# Editing a nanobody against a nuclease domain

The starting design is a 113-residue nanobody that rests all three of its binding loops, CDR1 to CDR3, against its target, a Phage-Barnase-EndoU-ColicinE5/D-RelE like nuclease 2 domain-containing protein. Nothing here was measured: the structures and all effects on binding are computed predictions.

Target sequence: MAGQIDLVVVTLEDPDYVIQGWDDEIIALKEYHPINSRETYLVVVYKNEENGFVITSFMTTKPDKIIKRGIIWKKLPEK

Starting nanobody: DVQLQASGGGSVQAGGSLRLSCVASQNISNFYVLGWYRQVPGSQRERVALIFRRLILYAGSVEGRFTISRDNAKNSIYLQMNNLKPEDSAVYYCRAHYGNAYWGQGTQVTVSS

The two are predicted to dock like this:
Amino acid sequence: MAGQIDLVVVTLEDPDYVIQGWDDEIIALKEYHPINSRETYLVVVYKNEENGFVITSFMTTKPDKIIKRGIIWKKLPEK
Amino acid sequence: DVQLQASGGGSVQAGGSLRLSCVASQNISNFYVLGWYRQVPGSQRERVALIFRRLILYAGSVEGRFTISRDNAKNSIYLQMNNLKPEDSAVYYCRAHYGNAYWGQGTQVTVSS
């Protein structure tokens, strides 16, 4: 299950945040704790269409600018 | 909490078709992720077909043969499985993500040669 491509899919299927992107884009964020690293998020940007695709993915330690775009969905702290 | 009930499994000959259904205990229109997974004994549960809002992704081994769909009025998720192969034999599980992830009970699909 775990691999580089699998991290993108894991972020899509179990995100911490889902954020409104530009136009029809959706941004999924998931926190990731690499060994000896600060809080780090994988950012996945995708076209929200049936025939859509992942546009790009990257890591960031500064998710706040992305989150401020507008939260569509946020994972609850307890269930 | 969301409860999911999967059904539609059974035995079929290779080349046949089955339609799996999964009914949620509440409205699914706002769920972020809906999907079908499968598992054979001794292996990890693998992704089959997933809906992320409107984006649909299939496992390569089922693309072109399986179709995931949803019916929000019936709070249901479906998996149409065509041209079934023996390697598709597995317990199939539906999953929905809304706040947390929720899993249905499995439904067995058995495809014989």

Numbering is sequential along each chain and follows no antibody scheme. The nanobody's Val33, Tyr37, Arg47 and Phe52 gather around Glu13 on a target helix. CDR2 runs along the target loop containing Asn48 and Glu50, while CDR3 reaches the target's Asp14 and Trp73. Every edit is made in the nanobody.

## 1. Position 99

Q: Gly99 in CDR3 only grazes the target's Trp73, Lys75 and Leu76. What does glutamine in its place do?

A: It is predicted to strengthen binding, and this mutant becomes the running best. Gln99 lies against target Trp73 and Leu76 and hydrogen bonds to the backbone of Lys74 and Leu76. Its length and amide tip probably supply a grip that glycine cannot.

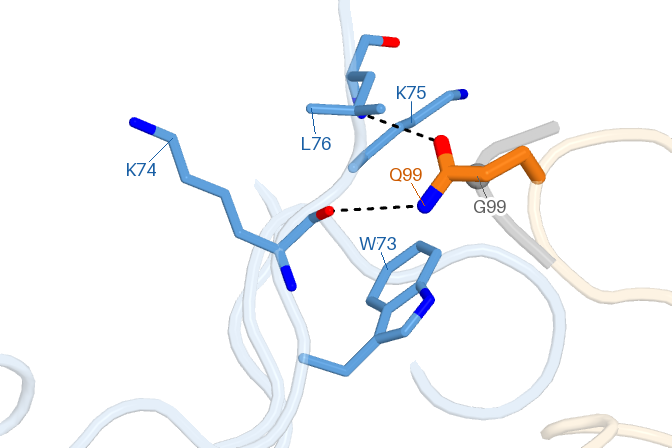
Glutamine in place of Gly99, with the old residue gray, the new one orange, and target Trp73 to Leu76 blue. Throughout, dashed lines are the polar contacts of just the one model drawn; the description keeps to bonds found in a majority of the models.

## 2. Positions 97 and 99

Q: His97 touches target Asp14 and hydrogen bonds to the Glu13 backbone, while Gln99 holds the target stretch from Trp73 to Leu76. What about tyrosine in place of each?

A: The predicted effect is negative. Tyr97 hydrogen bonds to target Asp14 and adds packing, but Tyr99 loses the backbone hydrogen bonds. That loss may outweigh the gains, though the edits cannot be judged separately.

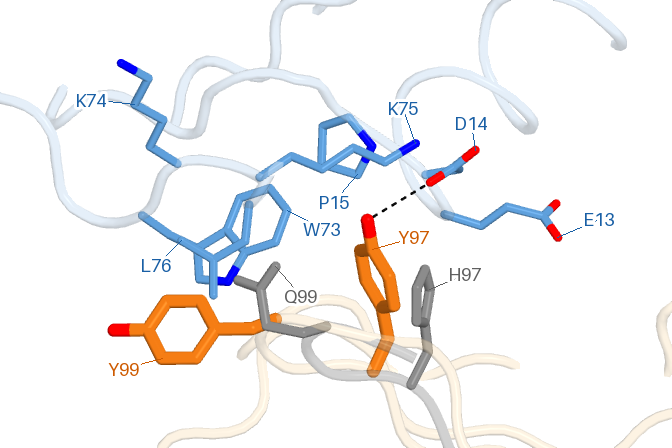
Tyrosines in place of His97 and Gln99, near target Glu13 to Pro15 and Trp73 to Leu76.

## 3. Positions 50 and 99

Q: Leu50 in CDR2 leans on target Glu13, and Gln99 on target Trp73 and Leu76. How does tyrosine fare in place of both?

A: The pair is predicted to impair binding severely, and no reliable pose emerges. Mutant 2 kept a pose with Tyr99, so crowding by Tyr50 is a plausible but unproven cause.

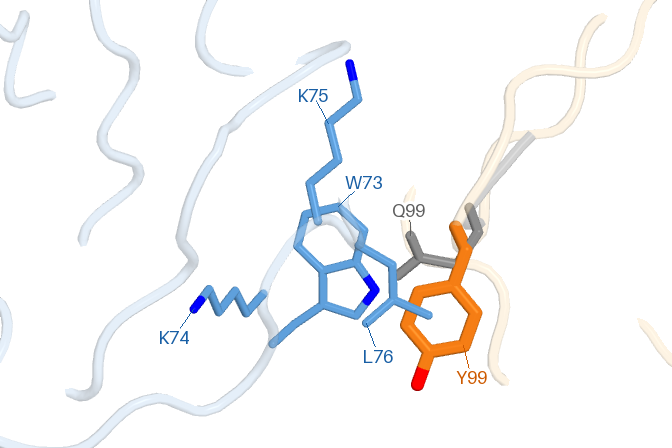
Tyrosine in place of Gln99, beside target Trp73 to Leu76.

## 4. Position 56

Q: Ile56 in CDR2 rests against target Glu50. What happens with tryptophan in its place?

A: This is predicted to destabilize the complex greatly. The nanobody cannot be placed with confidence, perhaps because the double ring is too bulky beside this target loop.

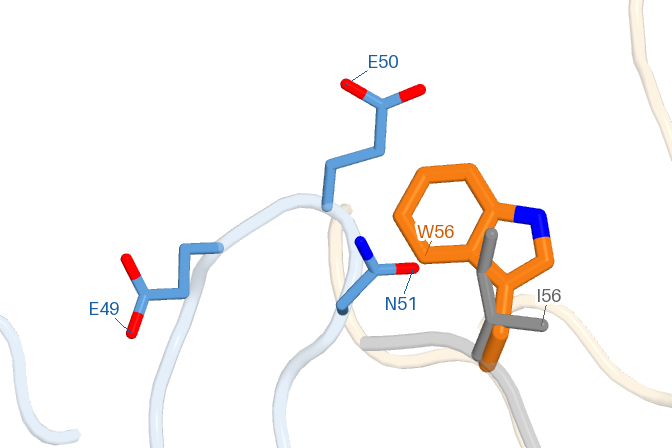
Tryptophan in place of Ile56, with target Glu49, Glu50 and Asn51.

## 5. Position 97

Q: What about arginine in place of His97, the CDR3 residue that meets target Asp14 and the Glu13 backbone?

A: The edit is predicted to improve binding and joins Gln99 in the running best. Arg97 gives up the backbone hydrogen bond but forms a salt bridge with target Asp14. That attraction seems to outweigh any repulsion from the target's nearby Lys75.

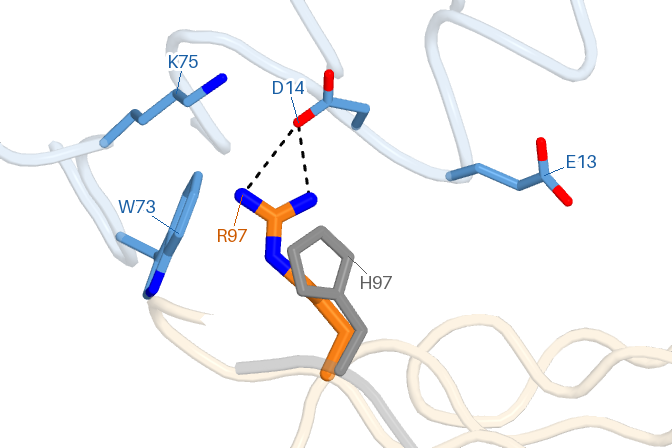
Arginine in place of His97, among target Glu13, Asp14, Trp73 and Lys75.

## 6. Position 54

Q: Arg54 in CDR2 touches target Asn48 and Glu49, and its backbone hydrogen bonds to target Asn48 and Glu50. What does lysine do in its place?

A: The predicted effect is about neutral, so Arg54 stays. Lys54 makes the same contacts, probably because backbone hydrogen bonds are indifferent to a swap between long, positive side chains.

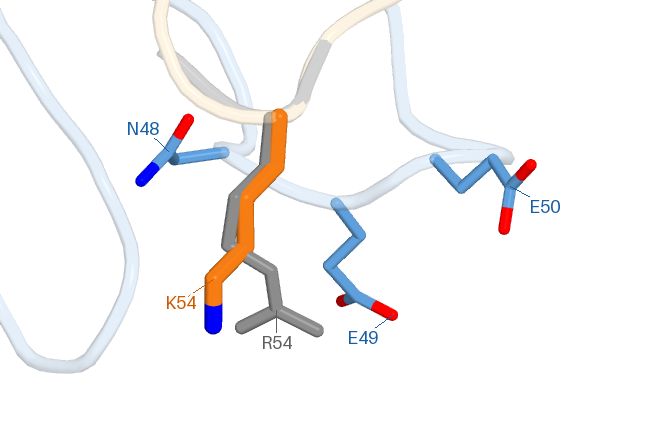
Lysine in place of Arg54, alongside target Asn48, Glu49 and Glu50.

## 7. Positions 53 and 99

Q: Arg53 in CDR2 contacts target Ile26, and Gln99 bonds to the target backbone at Lys74 and Leu76. What if leucine stands in place of each?

A: Together they are predicted to weaken binding sharply, leaving no trustworthy pose to inspect. A leucine side chain cannot make glutamine's hydrogen bonds, but either edit could be responsible.

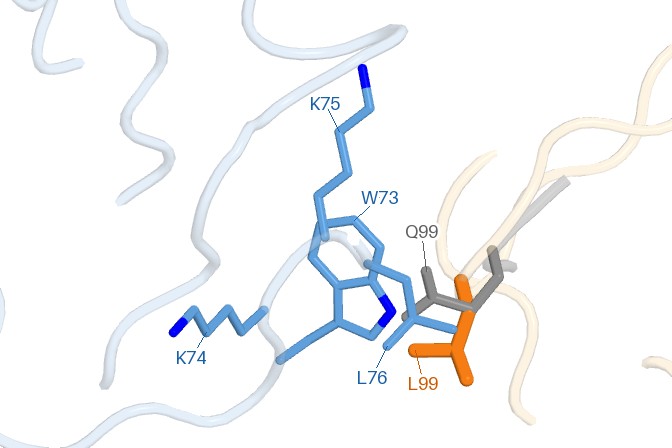
Leucine in place of Gln99, next to target Trp73 to Leu76.

## 8. Position 97

Q: What follows from glycine in place of Arg97, the salt bridge partner of target Asp14?

A: The predicted effect is strongly negative. Gly97 makes no lasting contact, and Gln99 loses its hydrogen bond to target Lys74. Besides removing the charge pair, glycine may loosen CDR3.

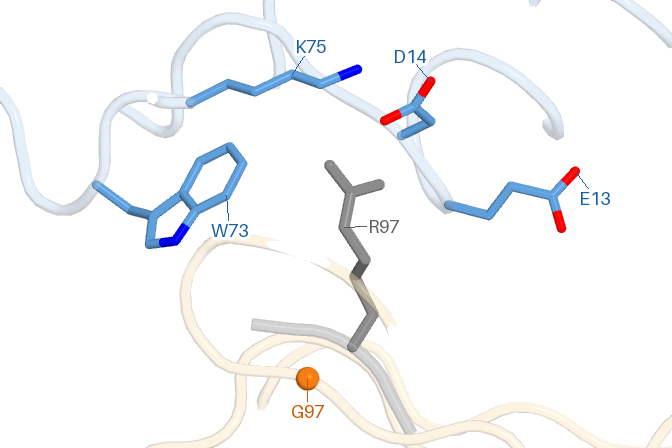
Glycine in place of Arg97, with target Glu13, Asp14, Trp73 and Lys75.

## 9. Position 55

Q: Leu55 in CDR2 sits against the target's Tyr46, Gly52 and Phe53. How does tyrosine do in its place?

A: It is predicted to impair binding greatly, and the mutant's placement is uncertain. The patch likely suits a compact hydrophobic side chain better than a long ring with a polar tip.

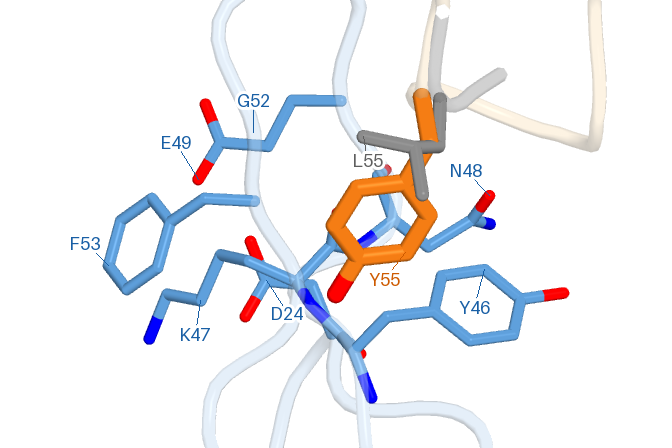
Tyrosine in place of Leu55, laid onto the earlier design's pose near target Tyr46, Gly52 and Phe53.

## 10. Positions 33 and 99

Q: Val33 in CDR1 touches target Glu13, while Gln99 meets target Trp73, Lys74 and Leu76. What about phenylalanine in place of Val33 and isoleucine in place of Gln99?

A: The combination is predicted to destabilize the complex. Phe33 still touches target Glu13, but Ile99 keeps only the packing against target Leu76. The lost hydrogen bonds and the added bulk at 33 may both contribute.

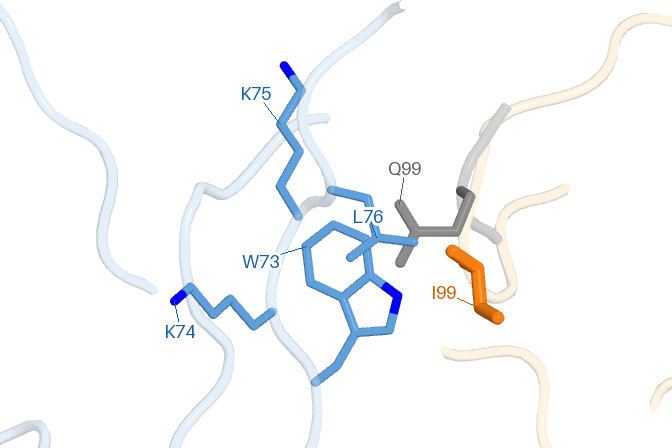
Isoleucine in place of Gln99, beside target Trp73 to Leu76.

## 11. Position 33

Q: With Val33 lying against target Glu13, what does lysine do in its place?

A: Lysine is predicted to weaken binding drastically, and no dependable pose results. Although its charge complements the glutamate, the nanobody's Tyr37 and Arg47 already engage that residue, and there may be no room for another long side chain.

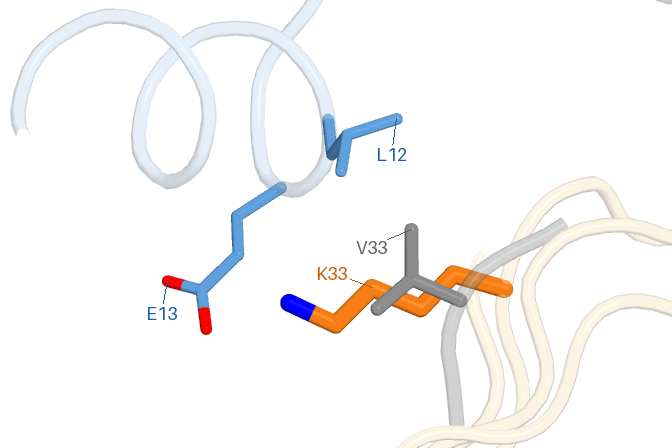
Lysine in place of Val33, near target Leu12 and Glu13.

## 12. Position 56

Q: How does the design respond to tyrosine in place of Ile56, which contacts target Glu50?

A: The edit is predicted to impair binding. Tyr56 still touches target Glu50, so the contacts do not explain the drop. Taken with mutant 4, it suggests that large aromatic rings fit poorly here.

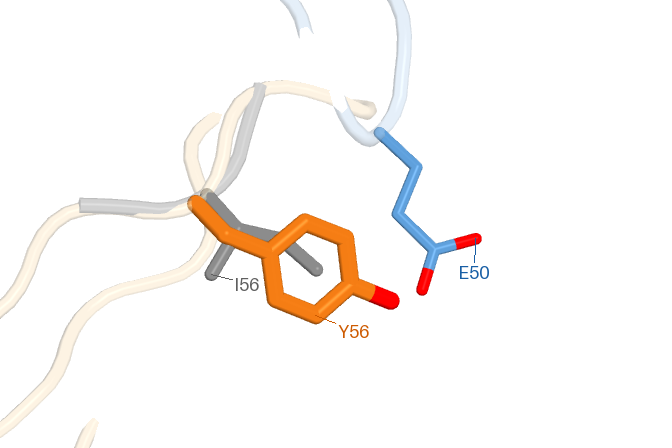
Tyrosine in place of Ile56, with target Glu50.

## 13. Position 99

Q: Gln99 lies on target Trp73 and Leu76 and bonds to the neighbouring target backbone. With Arg97 now present, what does glycine do in place of Gln99?

A: The reversal is predicted to destabilize the complex severely. Gly99 merely brushes those residues, the hydrogen bonds vanish, and the nanobody's Tyr98 comes off target Trp73. Glutamine appears to anchor this part of CDR3.

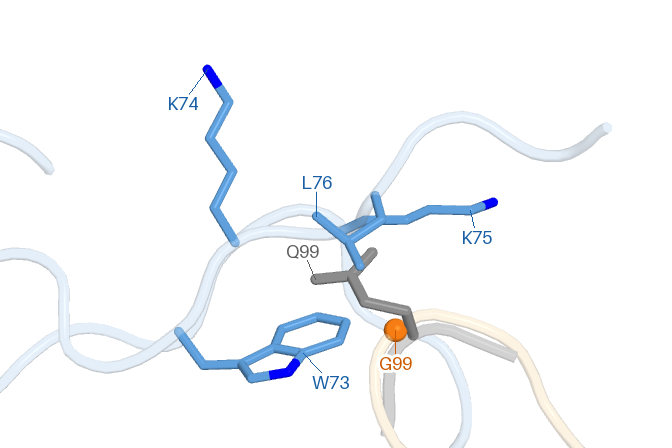
Glycine in place of Gln99, near target Trp73 to Leu76.

## 14. Positions 97 and 98

Q: Arg97 pairs with target Asp14, and Tyr98 leans on target Trp73. What about asparagine in place of Arg97 and isoleucine in place of Tyr98?

A: Here the predicted effect is negative. Asn97 hardly reaches target Glu13 and Asp14, while Ile98 trades packing for a backbone hydrogen bond to target Trp73. The missing salt bridge is a likely factor, in line with mutant 8, though neither edit is isolated.

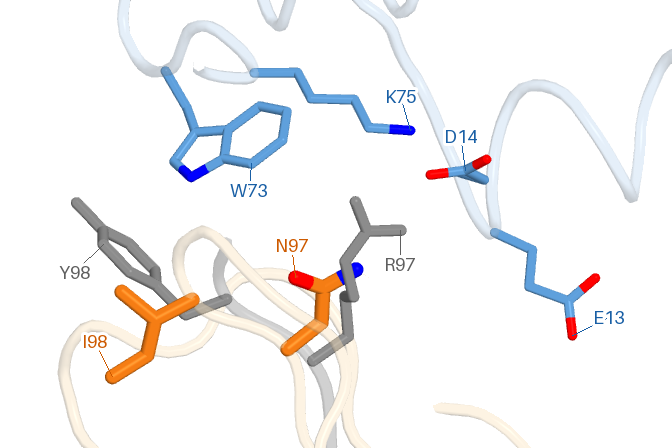
Asparagine in place of Arg97 and isoleucine in place of Tyr98, with target Glu13, Asp14, Trp73 and Lys75.

## 15. Positions 32 and 33

Q: In CDR1, Tyr32 now touches target Pro15 and Trp73, and Val33 touches target Glu13. What about threonine in place of Tyr32 and alanine in place of Val33?

A: The pair is predicted to strengthen binding greatly, and both edits enter the running best. Thr32 keeps contact with target Trp73, and Ala33 with target Glu13. In CDR3, Arg95 gains a salt bridge to target Asp14, and Gln99 adds packing against target Lys75. Smaller CDR1 side chains may let CDR3 settle more snugly, but neither edit can be credited alone.

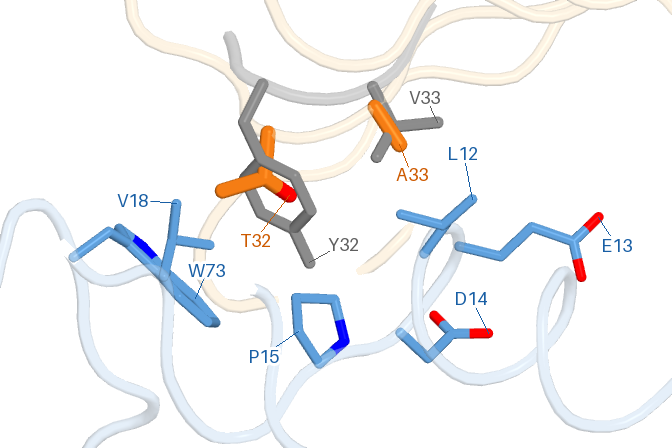
Threonine in place of Tyr32 and alanine in place of Val33, near target Leu12 to Pro15, Val18 and Trp73.

## 16. Position 50

Q: Leu50 now only skims the target's Val9 and Glu13. What happens with lysine in its place?

A: It is predicted to weaken binding sharply, with no convincing pose, so Leu50 stays. A positive charge may be hard to accommodate near the nanobody's Arg47, or leucine may help support CDR2, which would also fit mutant 3.

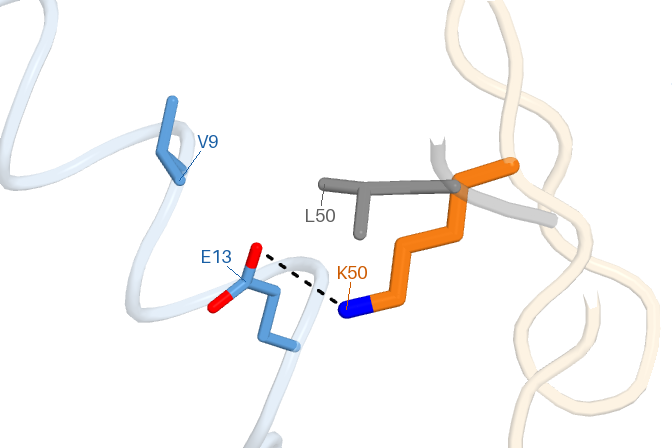
Lysine in place of Leu50, beside target Val9 and Glu13.

## What this target wants

Mutant 15 is the overall best, carrying threonine in place of Tyr32, alanine in place of Val33, arginine in place of His97 and glutamine in place of Gly99. Together these edits are predicted to improve binding greatly over the start, and the interface is modelled with confidence.

Final nanobody: DVQLQASGGGSVQAGGSLRLSCVASQNISNFTALGWYRQVPGSQRERVALIFRRLILYAGSVEGRFTISRDNAKNSIYLQMNNLKPEDSAVYYCRARYQNAYWGQGTQVTVSS

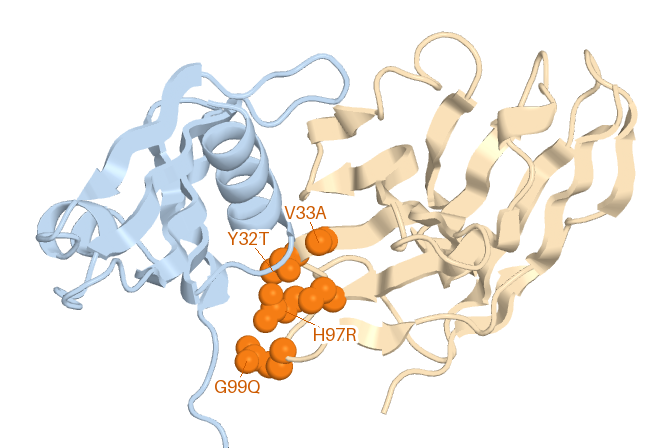
The whole final complex, with the target pale blue, the nanobody pale orange and the side chains that differ from the start as orange spheres.

The predictions favor a binder that meets the target's acidic patch with well-placed arginines. Framework Arg47 pairs with target Asp6 and Glu13, while Arg95 and Arg97 pair with target Asp14. The binder's Tyr37 adds a hydrogen bond to target Glu13, and Phe52 covers target Leu12 and Glu13.

At position 99 they favor glutamine, which can both pack and hydrogen bond to the target backbone, with Tyr98 alongside on target Trp73. Small residues are favored at 32 and 33, at least as a pair. In CDR2, the preference is to keep leucine at 50 and 55 and isoleucine at 56, while position 54 bonds through its backbone and accepts arginine or lysine.

The predictions argue against aromatic rings at 55 and 56, glycine at 97 or 99, and lysine at 33 or 50. An acidic target residue nearby is not reason enough to add a positive charge.